Substitutions in a minibinder against a polyubiquitin-B-like protein

The target, a polyubiquitin-B-like protein from Euacanthomorphacea: MELIIVVLDGASHRFTVNPHDTVGSLKAVIQKKLGVLSHRQKLVFDNGHRTILNDDSKPISSYGLQSGSQLSLLVTEAPIQVFLKNEKGQMSTYEITPDETVSSFRNRVEHREKVPASQQQLIHQSRAMTDGKLSDYNVGNHSTIYMTLRLRGG

The starting design, a helical minibinder of 91 residues: PSKEEIERELQREEREFEREYQRKLKTGLRQMRRIAREYHRELKKAKGPRERERLKRKYERIFKKVSTKVTEAEEDKMDFDEHIAERRRQL

In silico complex, binder last:
């Protein structure tokens, strides 16, 4: 089936997909062609009733899409997901924005993990994160941040 | 109040919420399209890369505000649906 994706700049792009393809796989194809990260894509179908394709695991046919259907692509500043591996080896998920500071993130970790921000050693890609933005340390979607306590335990 | 009366009230609440949700989405999409047309017209008038960069930053801020409103409406819809589902489980 052929879908028409209308972007904010007014351009229309045609995509050939299978009805059983998931919303997630559609967003991946759009990312390849248009360079818009999947988690920043908000796809809206308007057939008299506006529906956001918000479940990435559902087949696109479950939203009533047919060949020739038009979707509006809204590009959002949606939070991205990062993972924290805490000092006990436990994984947790945080939603961040590209602008979030290391300091802000430390406070969020303190409230959730109950570890004082001053004791947190946050590490990404073998670099200790001290100040600035998370993005300054190449933190992006699905990055894993490691936490150790300031008194090193390995 | 009978289970049938409670279910009718839940359906009424759902219809009222759906109308308001659809209004918010329609308004947000209309605003996004209008802003996109304005941005495109301004880009055609731009007289260099400095002006194009200035316009990009300006309109990114405006898009962000409208995008936030659409995201908030979606979150409210998800919260509402869970609230209704919980009330139905108690029937």
């Amino acid at each position: 089936m052929e879908l028409i994706i209308v972007v904010l700049d007014g351009a229309s792009h045609r995509f050939t997909v299978n009805p059983h393809d998931t919303v997630g796989s559609l967003k991946a194809v759009i990312q390849k062609k248009l360079g818009v990260l999947s988690h920043r894509q908000k796809l809206v179908f308007d057939n008299g009733h506006r529906t956001i394709l918000n479940d990435d695991s559902k087949p696109i046919s479950s939203y009533g899409l047919q060949s020739g259907s038009q979707l509006s692509l809204l590009v959002t500043e949606a939070p991205i997901q990062v993972f924290l591996k805490n000092e006990k080896g436990q994984m947790s998920t945080y939603e961040i924005t590209p602008d979030e500071t290391v300091s802000s993130f430390r406070n969020r970790v303190e409230h959730r993990e109950k570890v004082p921000a001053s004791q947190q050693q946050l590490i990404h890609q073998s670099r200790a994160m001290t100040d600035g933005k998370l993005s300054d340390y190449n933190v992006g979607n699905h990055s894993t941040i490691y936490m150790t306590l300031r008194l090193r335990g390995g | 109040p009978s289970k049938e009366e409670i279910e009718r009230e839940l359906q009424r609440e759902e219809r009222e919420f759906e109308r308001e949700y659809q209004r918010k989405l329609k308004t947000g999409l209309r605003q996004m399209r209008r802003i996109a047309r304005e941005y495109h017209r301004e880009l055609k008038k731009a007289k260099g890369p400095r002006e194009r960069e200035r316009l990009k930053r300006k309109y990114e801020r405006i898009f962000k505000k409208v995008s936030t409103k659409v995201t908030e409406a979606e979150e409210d819809k998800m919260d509402f649906d869970e609230h209704i589902a919980e009330r139905r489980r108690q029937l």

The binder's first helix lies across target strand residues V44, R50, I52 and L74 and reaches loop residues H49 and L8. Its second helix meets the target's L8, K42, I52, N54 and E77. All structures and binding outcomes here are computed, not measured. Each variant is made from, and compared with, the parent, meaning the best design so far.

What does Q22R, in the first helix, do?

Prediction: Binding is greatly reduced. The parent's Q22 rests against target H49 and R50 and hydrogen-bonds to both, including the backbone of R50. The variant has no reliably modelled pose, but a longer, positive side chain probably misses these bonds and may be repelled by R50.

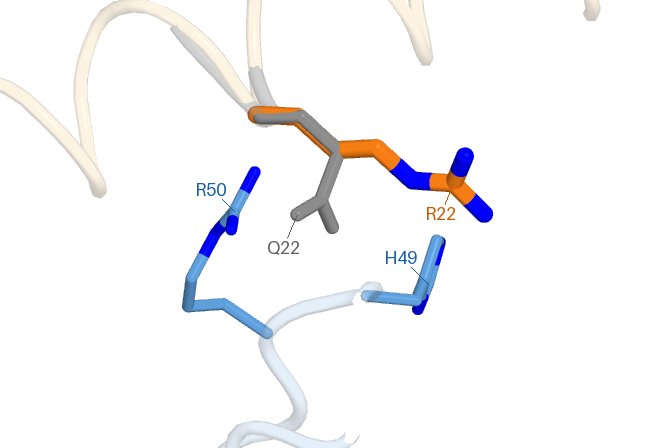
Q22R overlaid on the parent's pose near target H49 and R50, with the old side chain gray, the new one orange and target residues blue. The close-ups each come from a single predicted structure, whose polar contacts are dashed; the text goes by what most predictions agree on, which may be fewer bonds.

How do L29W and A36M fare together?

Prediction: This is a far poorer predicted binder, with no dependable pose. In the parent's first helix, L29 fits against target V44, R50 and L74, and A36 against target L8. Both substitutions add bulk where the surfaces already meet, so crowding is plausible, though neither can be singled out.

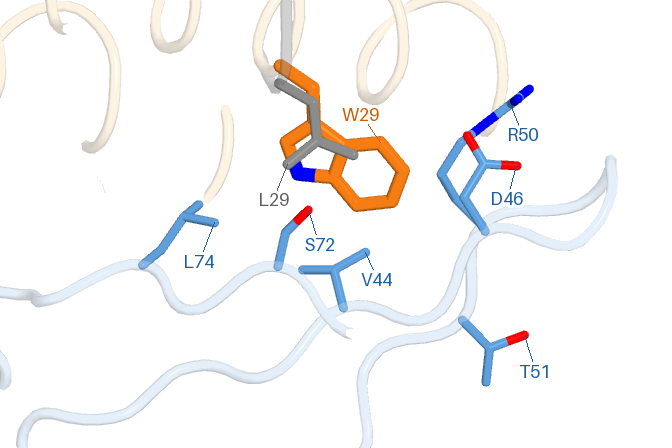
L29W overlaid on the parent's pose among target V44, D46, R50 and L74.

What happens with Q22M?

Prediction: Binding falls sharply, and the binder's placement becomes uncertain. Methionine is close to glutamine in size and is uncharged, but lacks the amide that bonds to target H49 and R50. This suggests that losing those bonds is costly even without arginine's charge.

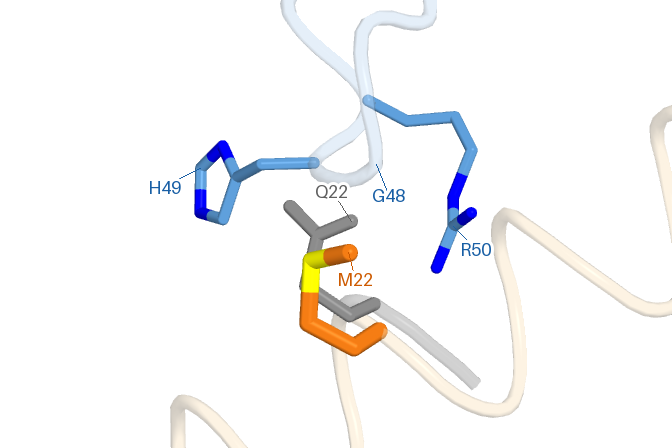
Q22M superimposed on the parent's pose beside target G48, H49 and R50.

What about L25F, a helical turn farther along?

Prediction: The variant is a poorer predicted binder. The parent's L25 nestles against target R50 and I52. No trustworthy pose shows where phenylalanine goes, but its rigid ring may fit this space less well than leucine's branched chain.

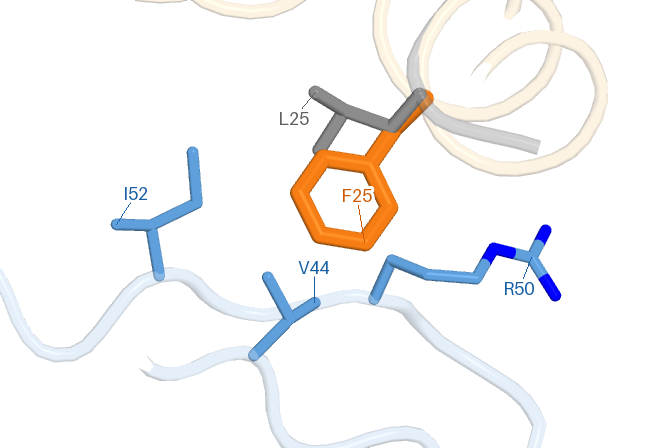
L25F overlaid on the parent's pose near target V44, R50 and I52.

How does the pair E18R and Q22N compare?

Prediction: Binding is much reduced, and no clear pose emerges. The parent's E18 and Q22 both hydrogen-bond to target H49. Asparagine keeps the amide but may be too short to reach, while arginine reverses the charge at position 18. Either substitution could be responsible.

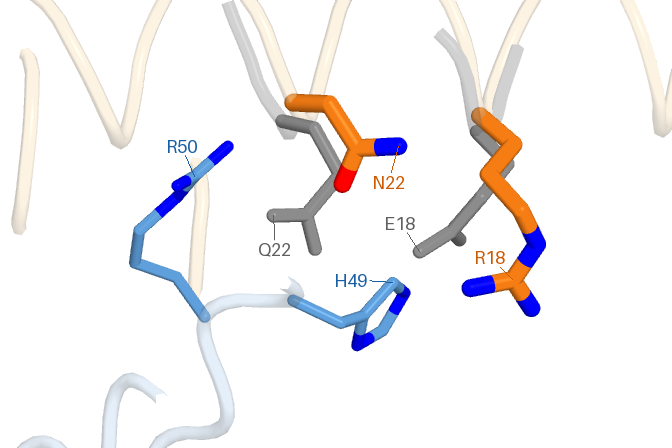
E18R and Q22N placed on the parent's pose beside target H49 and R50.

What follows from Y21V with Q22T?

Prediction: The result is a much poorer predicted binder whose position is unresolved. The parent's Y21 only grazes target I52, whereas Q22 is closely engaged with target H49 and R50. Short, branched threonine is the likelier cause, given the other substitutions at 22, but Y21V may contribute.

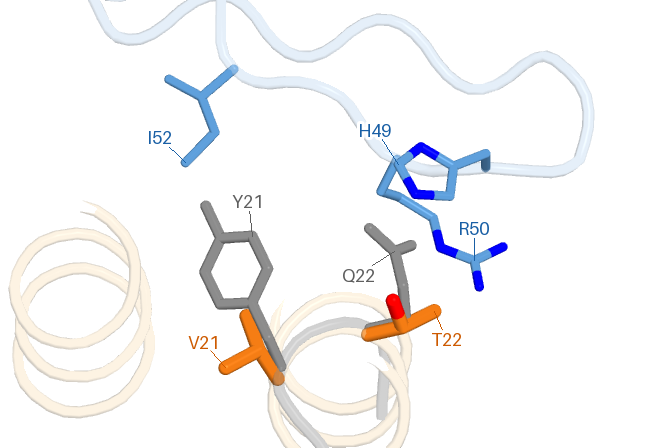
Y21V and Q22T overlaid on the parent's pose near target H49, R50 and I52.

What does V70Y do in the second helix?

Prediction: Binding is reduced. The parent's V70 makes only glancing contact with target K42 and I52. There may be too little room for a tyrosine ring, although the variant cannot be placed well enough to confirm this.

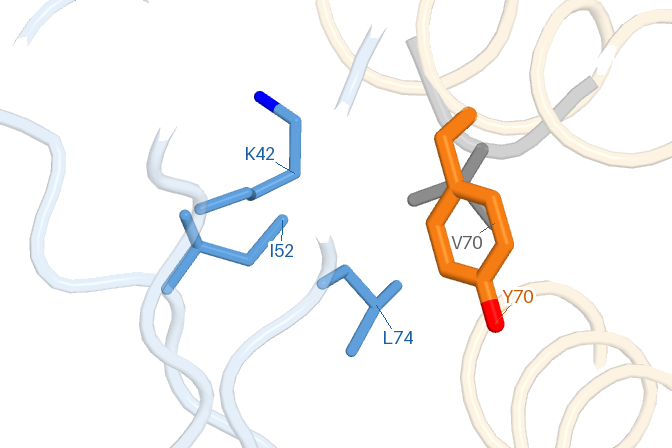
V70Y superimposed on the parent's pose near target K42, I52 and L74.

And F63M together with V70S?

Prediction: Binding drops steeply, leaving no reliable pose. Methionine replaces the binder ring that leans on target L8, and serine puts a polar group near the target's nonpolar I52. A loss of nonpolar contact or of helix stability could explain the result, but the two substitutions cannot be separated.

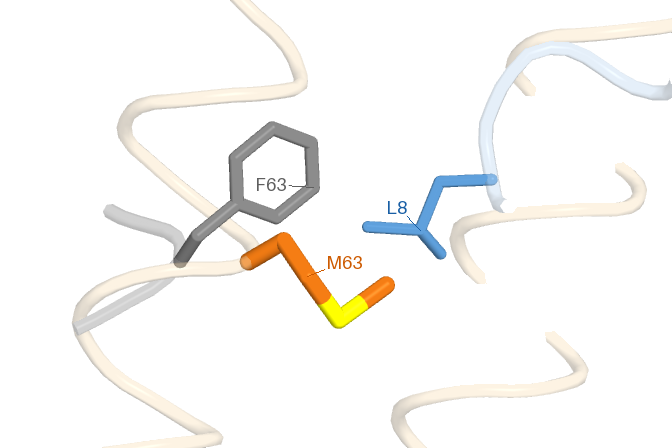
F63M beside target L8.

What is the effect of A36S with F63A?

Prediction: Binding is greatly improved, and this variant becomes the parent. Binder A36 and F63 both touch target L8 in the starting design. Now S36 hydrogen-bonds to the target backbone at L8 and G10, while A63 still touches L8. Binder Y39 also gains contact with target L8 and D9, and binder L29 with target D46. Removing the ring may let the loop settle within the serine's reach, though neither substitution is tested alone.

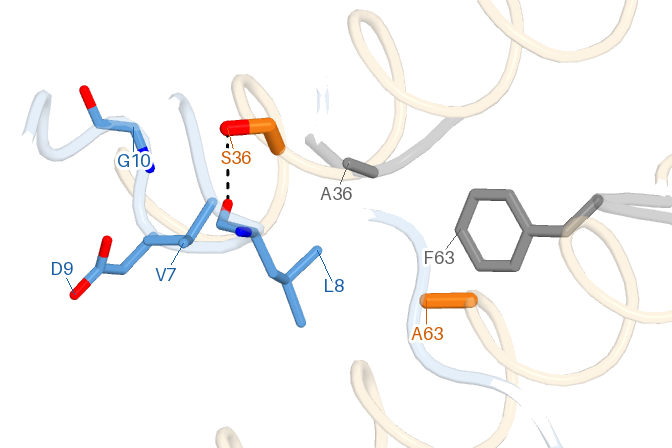
A36S and F63A with target V7, L8, D9 and G10.

How does S67A fare?

Prediction: It gives a better predicted binder and is carried forward. The parent's S67, in the second helix, hydrogen-bonds to the backbone of target V75; alanine instead sits against target T76. Its methyl group and stronger preference for helices may outweigh the lost bond.

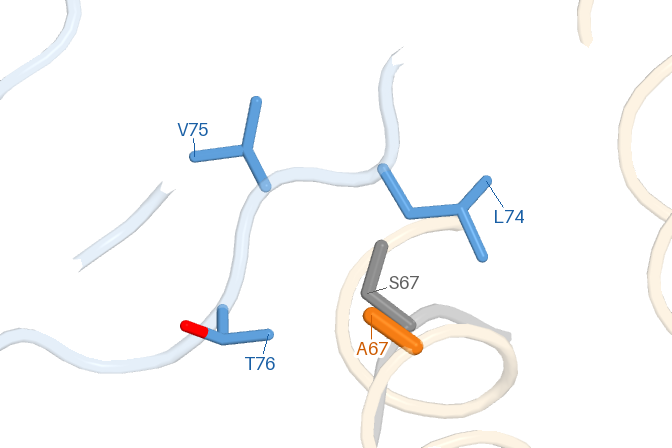
S67A near target L74, V75 and T76.

What does Y39T change?

Prediction: Binding is reduced, so Y39 stays. This first-helix tyrosine lies against target D9, whereas threonine merely brushes target L8. Binder I35 picks up contact with L8, apparently too little to make up for the ring's reach along the loop.

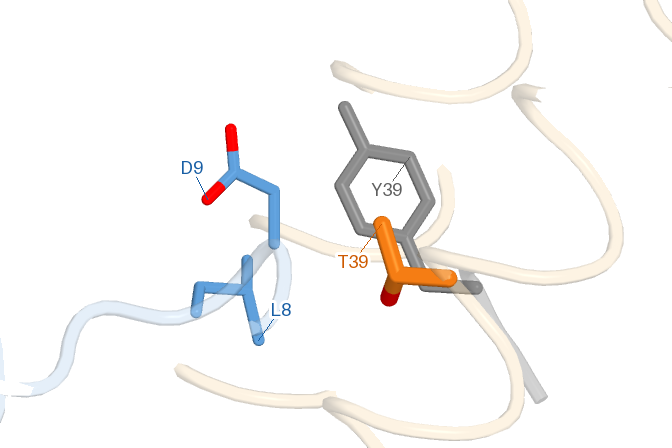
Y39T beside target L8 and D9.

What happens when E75Y is combined with H83G?

Prediction: Binding is improved, and both second-helix substitutions pass into the parent. Neither E75 nor H83 has a consistent target contact. Y75 spreads across target E95, I96, T97 and R108, while G83 only skims target H111 and R112. Elsewhere, binder E13 gains a salt bridge to target K114, and binder F17 and A67 meet target H111 and L74, respectively. The broad ring offers a plausible explanation, but a contribution from glycine cannot be excluded.

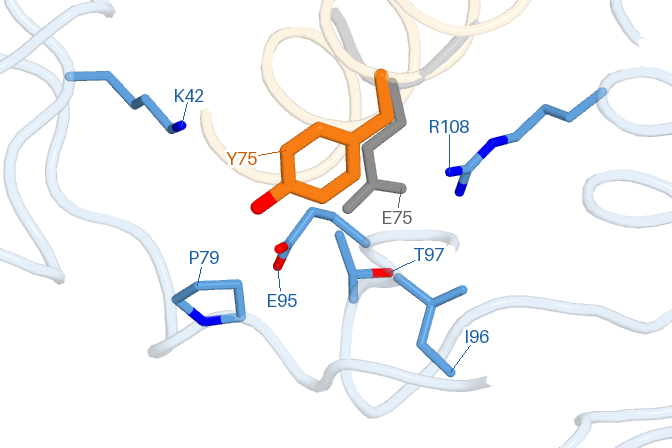
E75Y, with the old binder overlaid on the new pose, near target E95, I96, T97 and R108.

How do E13W and K26R compare with this parent?

Prediction: Binding is essentially unchanged, and neither is kept. W13 trades the salt bridge with target K114 for a faint touch. R26 lies against target R50 as lysine does, but brings the positive charges close. Binder Q22 loses a hydrogen bond to R50, and binder L29 its contact there. The contacts do not explain why these losses cost so little.

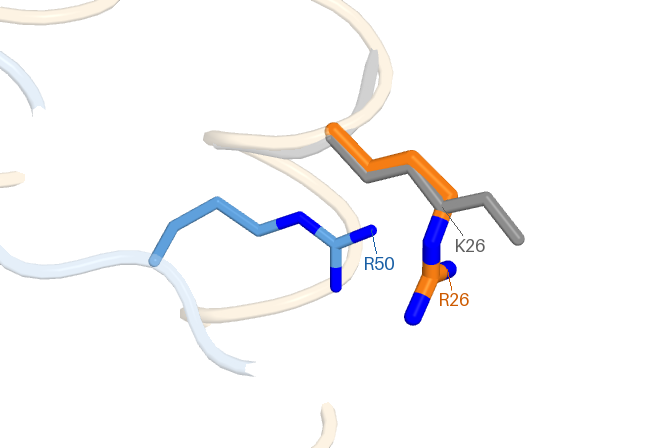
K26R beside target R50.

What about L25Y?

Prediction: The variant is a far poorer predicted binder and cannot be placed with confidence. As with phenylalanine, an aromatic ring probably fits badly where leucine meets target R50 and I52. Burying tyrosine's hydroxyl might add a further penalty.

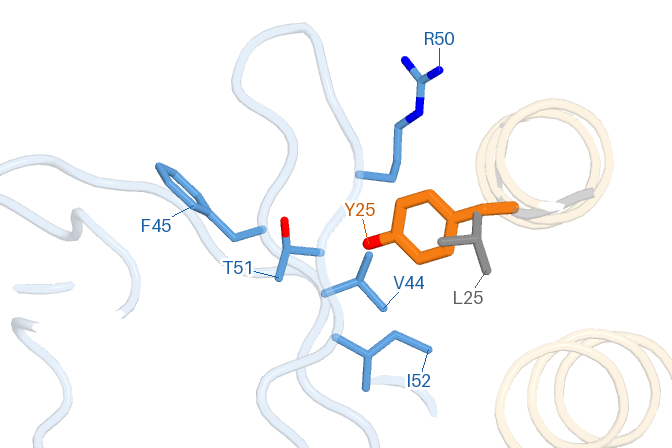
L25Y overlaid on the parent's pose among target V44, F45, R50, T51 and I52.

What comes of T68V with Y75R?

Prediction: Binding is reduced. Binder position 68 shifts its contact from target T97 to D99. R75 forms a salt bridge with target E95, but gives up target I96 and T97 and sits close to the like charge of target R108. The binder's E13, F17 and T71 also lose their respective contacts with target K114, H111 and K42. This patch of mixed charge may suit a neutral ring better, though T68V could share the blame.

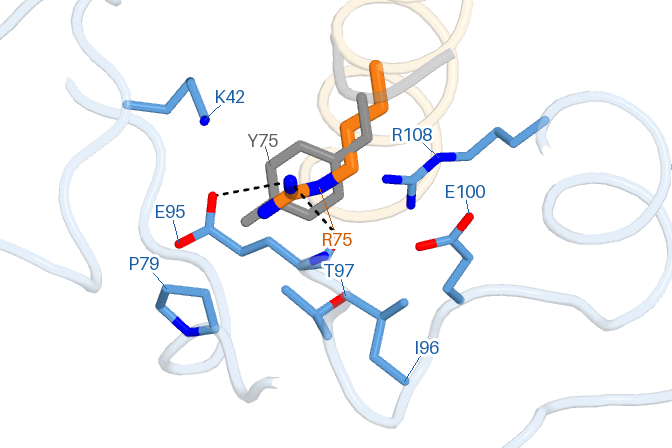
Y75R among target E95, I96, T97, E100 and R108.

What does the charge reversal E13K do?

Prediction: Binding stays about the same, and the parent is retained. K13 has no lasting target contact, so the salt bridge to target K114 disappears. So does a close approach of like charges between binder R87 and K114. Together with the E13W variant, this suggests that the bridge adds little overall.

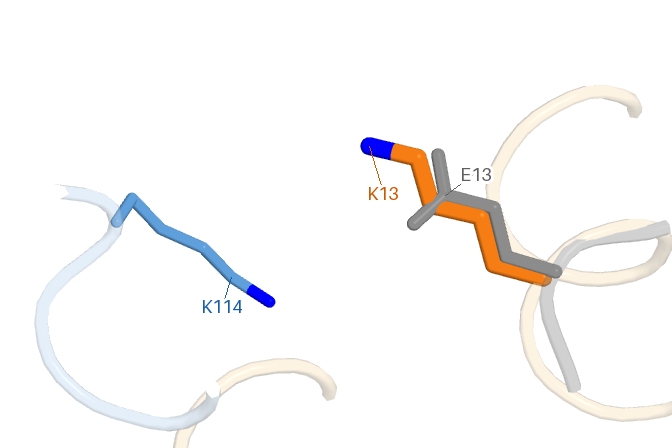
E13K with target K114.

How do D76E and F80L fare?

Prediction: The variant is about as good a predicted binder as the parent and is not carried forward. E76 keeps the hydrogen bond to target H111 and leans on that residue instead of target R108. L80 touches H111 as phenylalanine does. Similar chemistry seems to suffice here, even though binder Q22 and L29 lose some contact with target R50 and binder E72 loses its hydrogen bond to target T97.

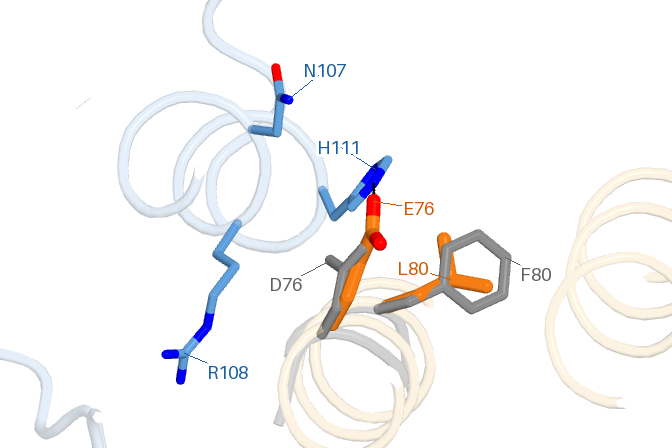
D76E and F80L near target N107, R108 and H111.

What is the effect of F17V?

Prediction: Binding is roughly unchanged, and F17 stays. This first-helix ring rests on target H111, with which valine makes no regular contact. A close approach between the negative charges of binder E72 and target E100 also disappears. The ring's contact may be minor, or the two effects may cancel.

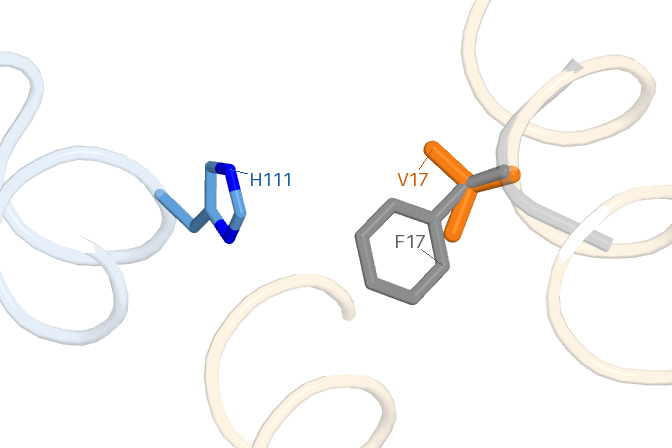
F17V with target H111.

The best design overall, a far better predicted binder than the start, carries A36S, F63A, S67A, E75Y and H83G: PSKEEIERELQREEREFEREYQRKLKTGLRQMRRISREYHRELKKAKGPRERERLKRKYERIAKKVATKVTEAEYDKMDFDEGIAERRRQL

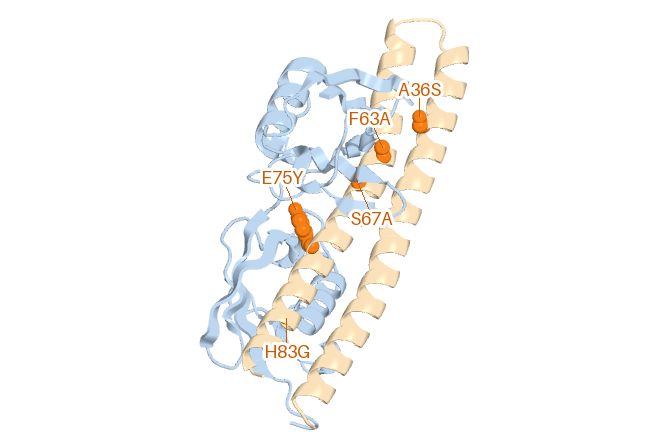
The whole final complex, with the target pale blue, the binder pale orange and side chains that differ from the start as orange spheres.

What, then, does this target want from a binder?

On the binder's first helix, the predictions favor glutamine at 22 to hydrogen-bond with target H49 and R50, and leucines at 25 and 29 against the strand surface around target V44, R50 and I52. At the target loop from L8 to G10, they favor a small hydrogen-bonding serine at 36 paired with alanine at 63, and the long reach of tyrosine at 39.

On the second helix, they favor alanine at 67 and valine at 70 near target L74, and tyrosine at 75, tested together with glycine at 83, against target E95 to T97 and R108. Binder E74 forms a modelled salt bridge with target K42, as does binder D79 with target R108 and R112, but no variant tests their importance. Binder positions 13, 17, 26, 76 and 80 tolerate the substitutions tried.

The predictions argue against replacing the binder's Q22, putting aromatic rings at 25 or tyrosine at 70, and shortening Y39 to threonine. On the weaker evidence of paired substitutions, they also disfavor added bulk at 29 and 36, methionine at 63 with serine at 70, and a positive charge at 75 beside target R108.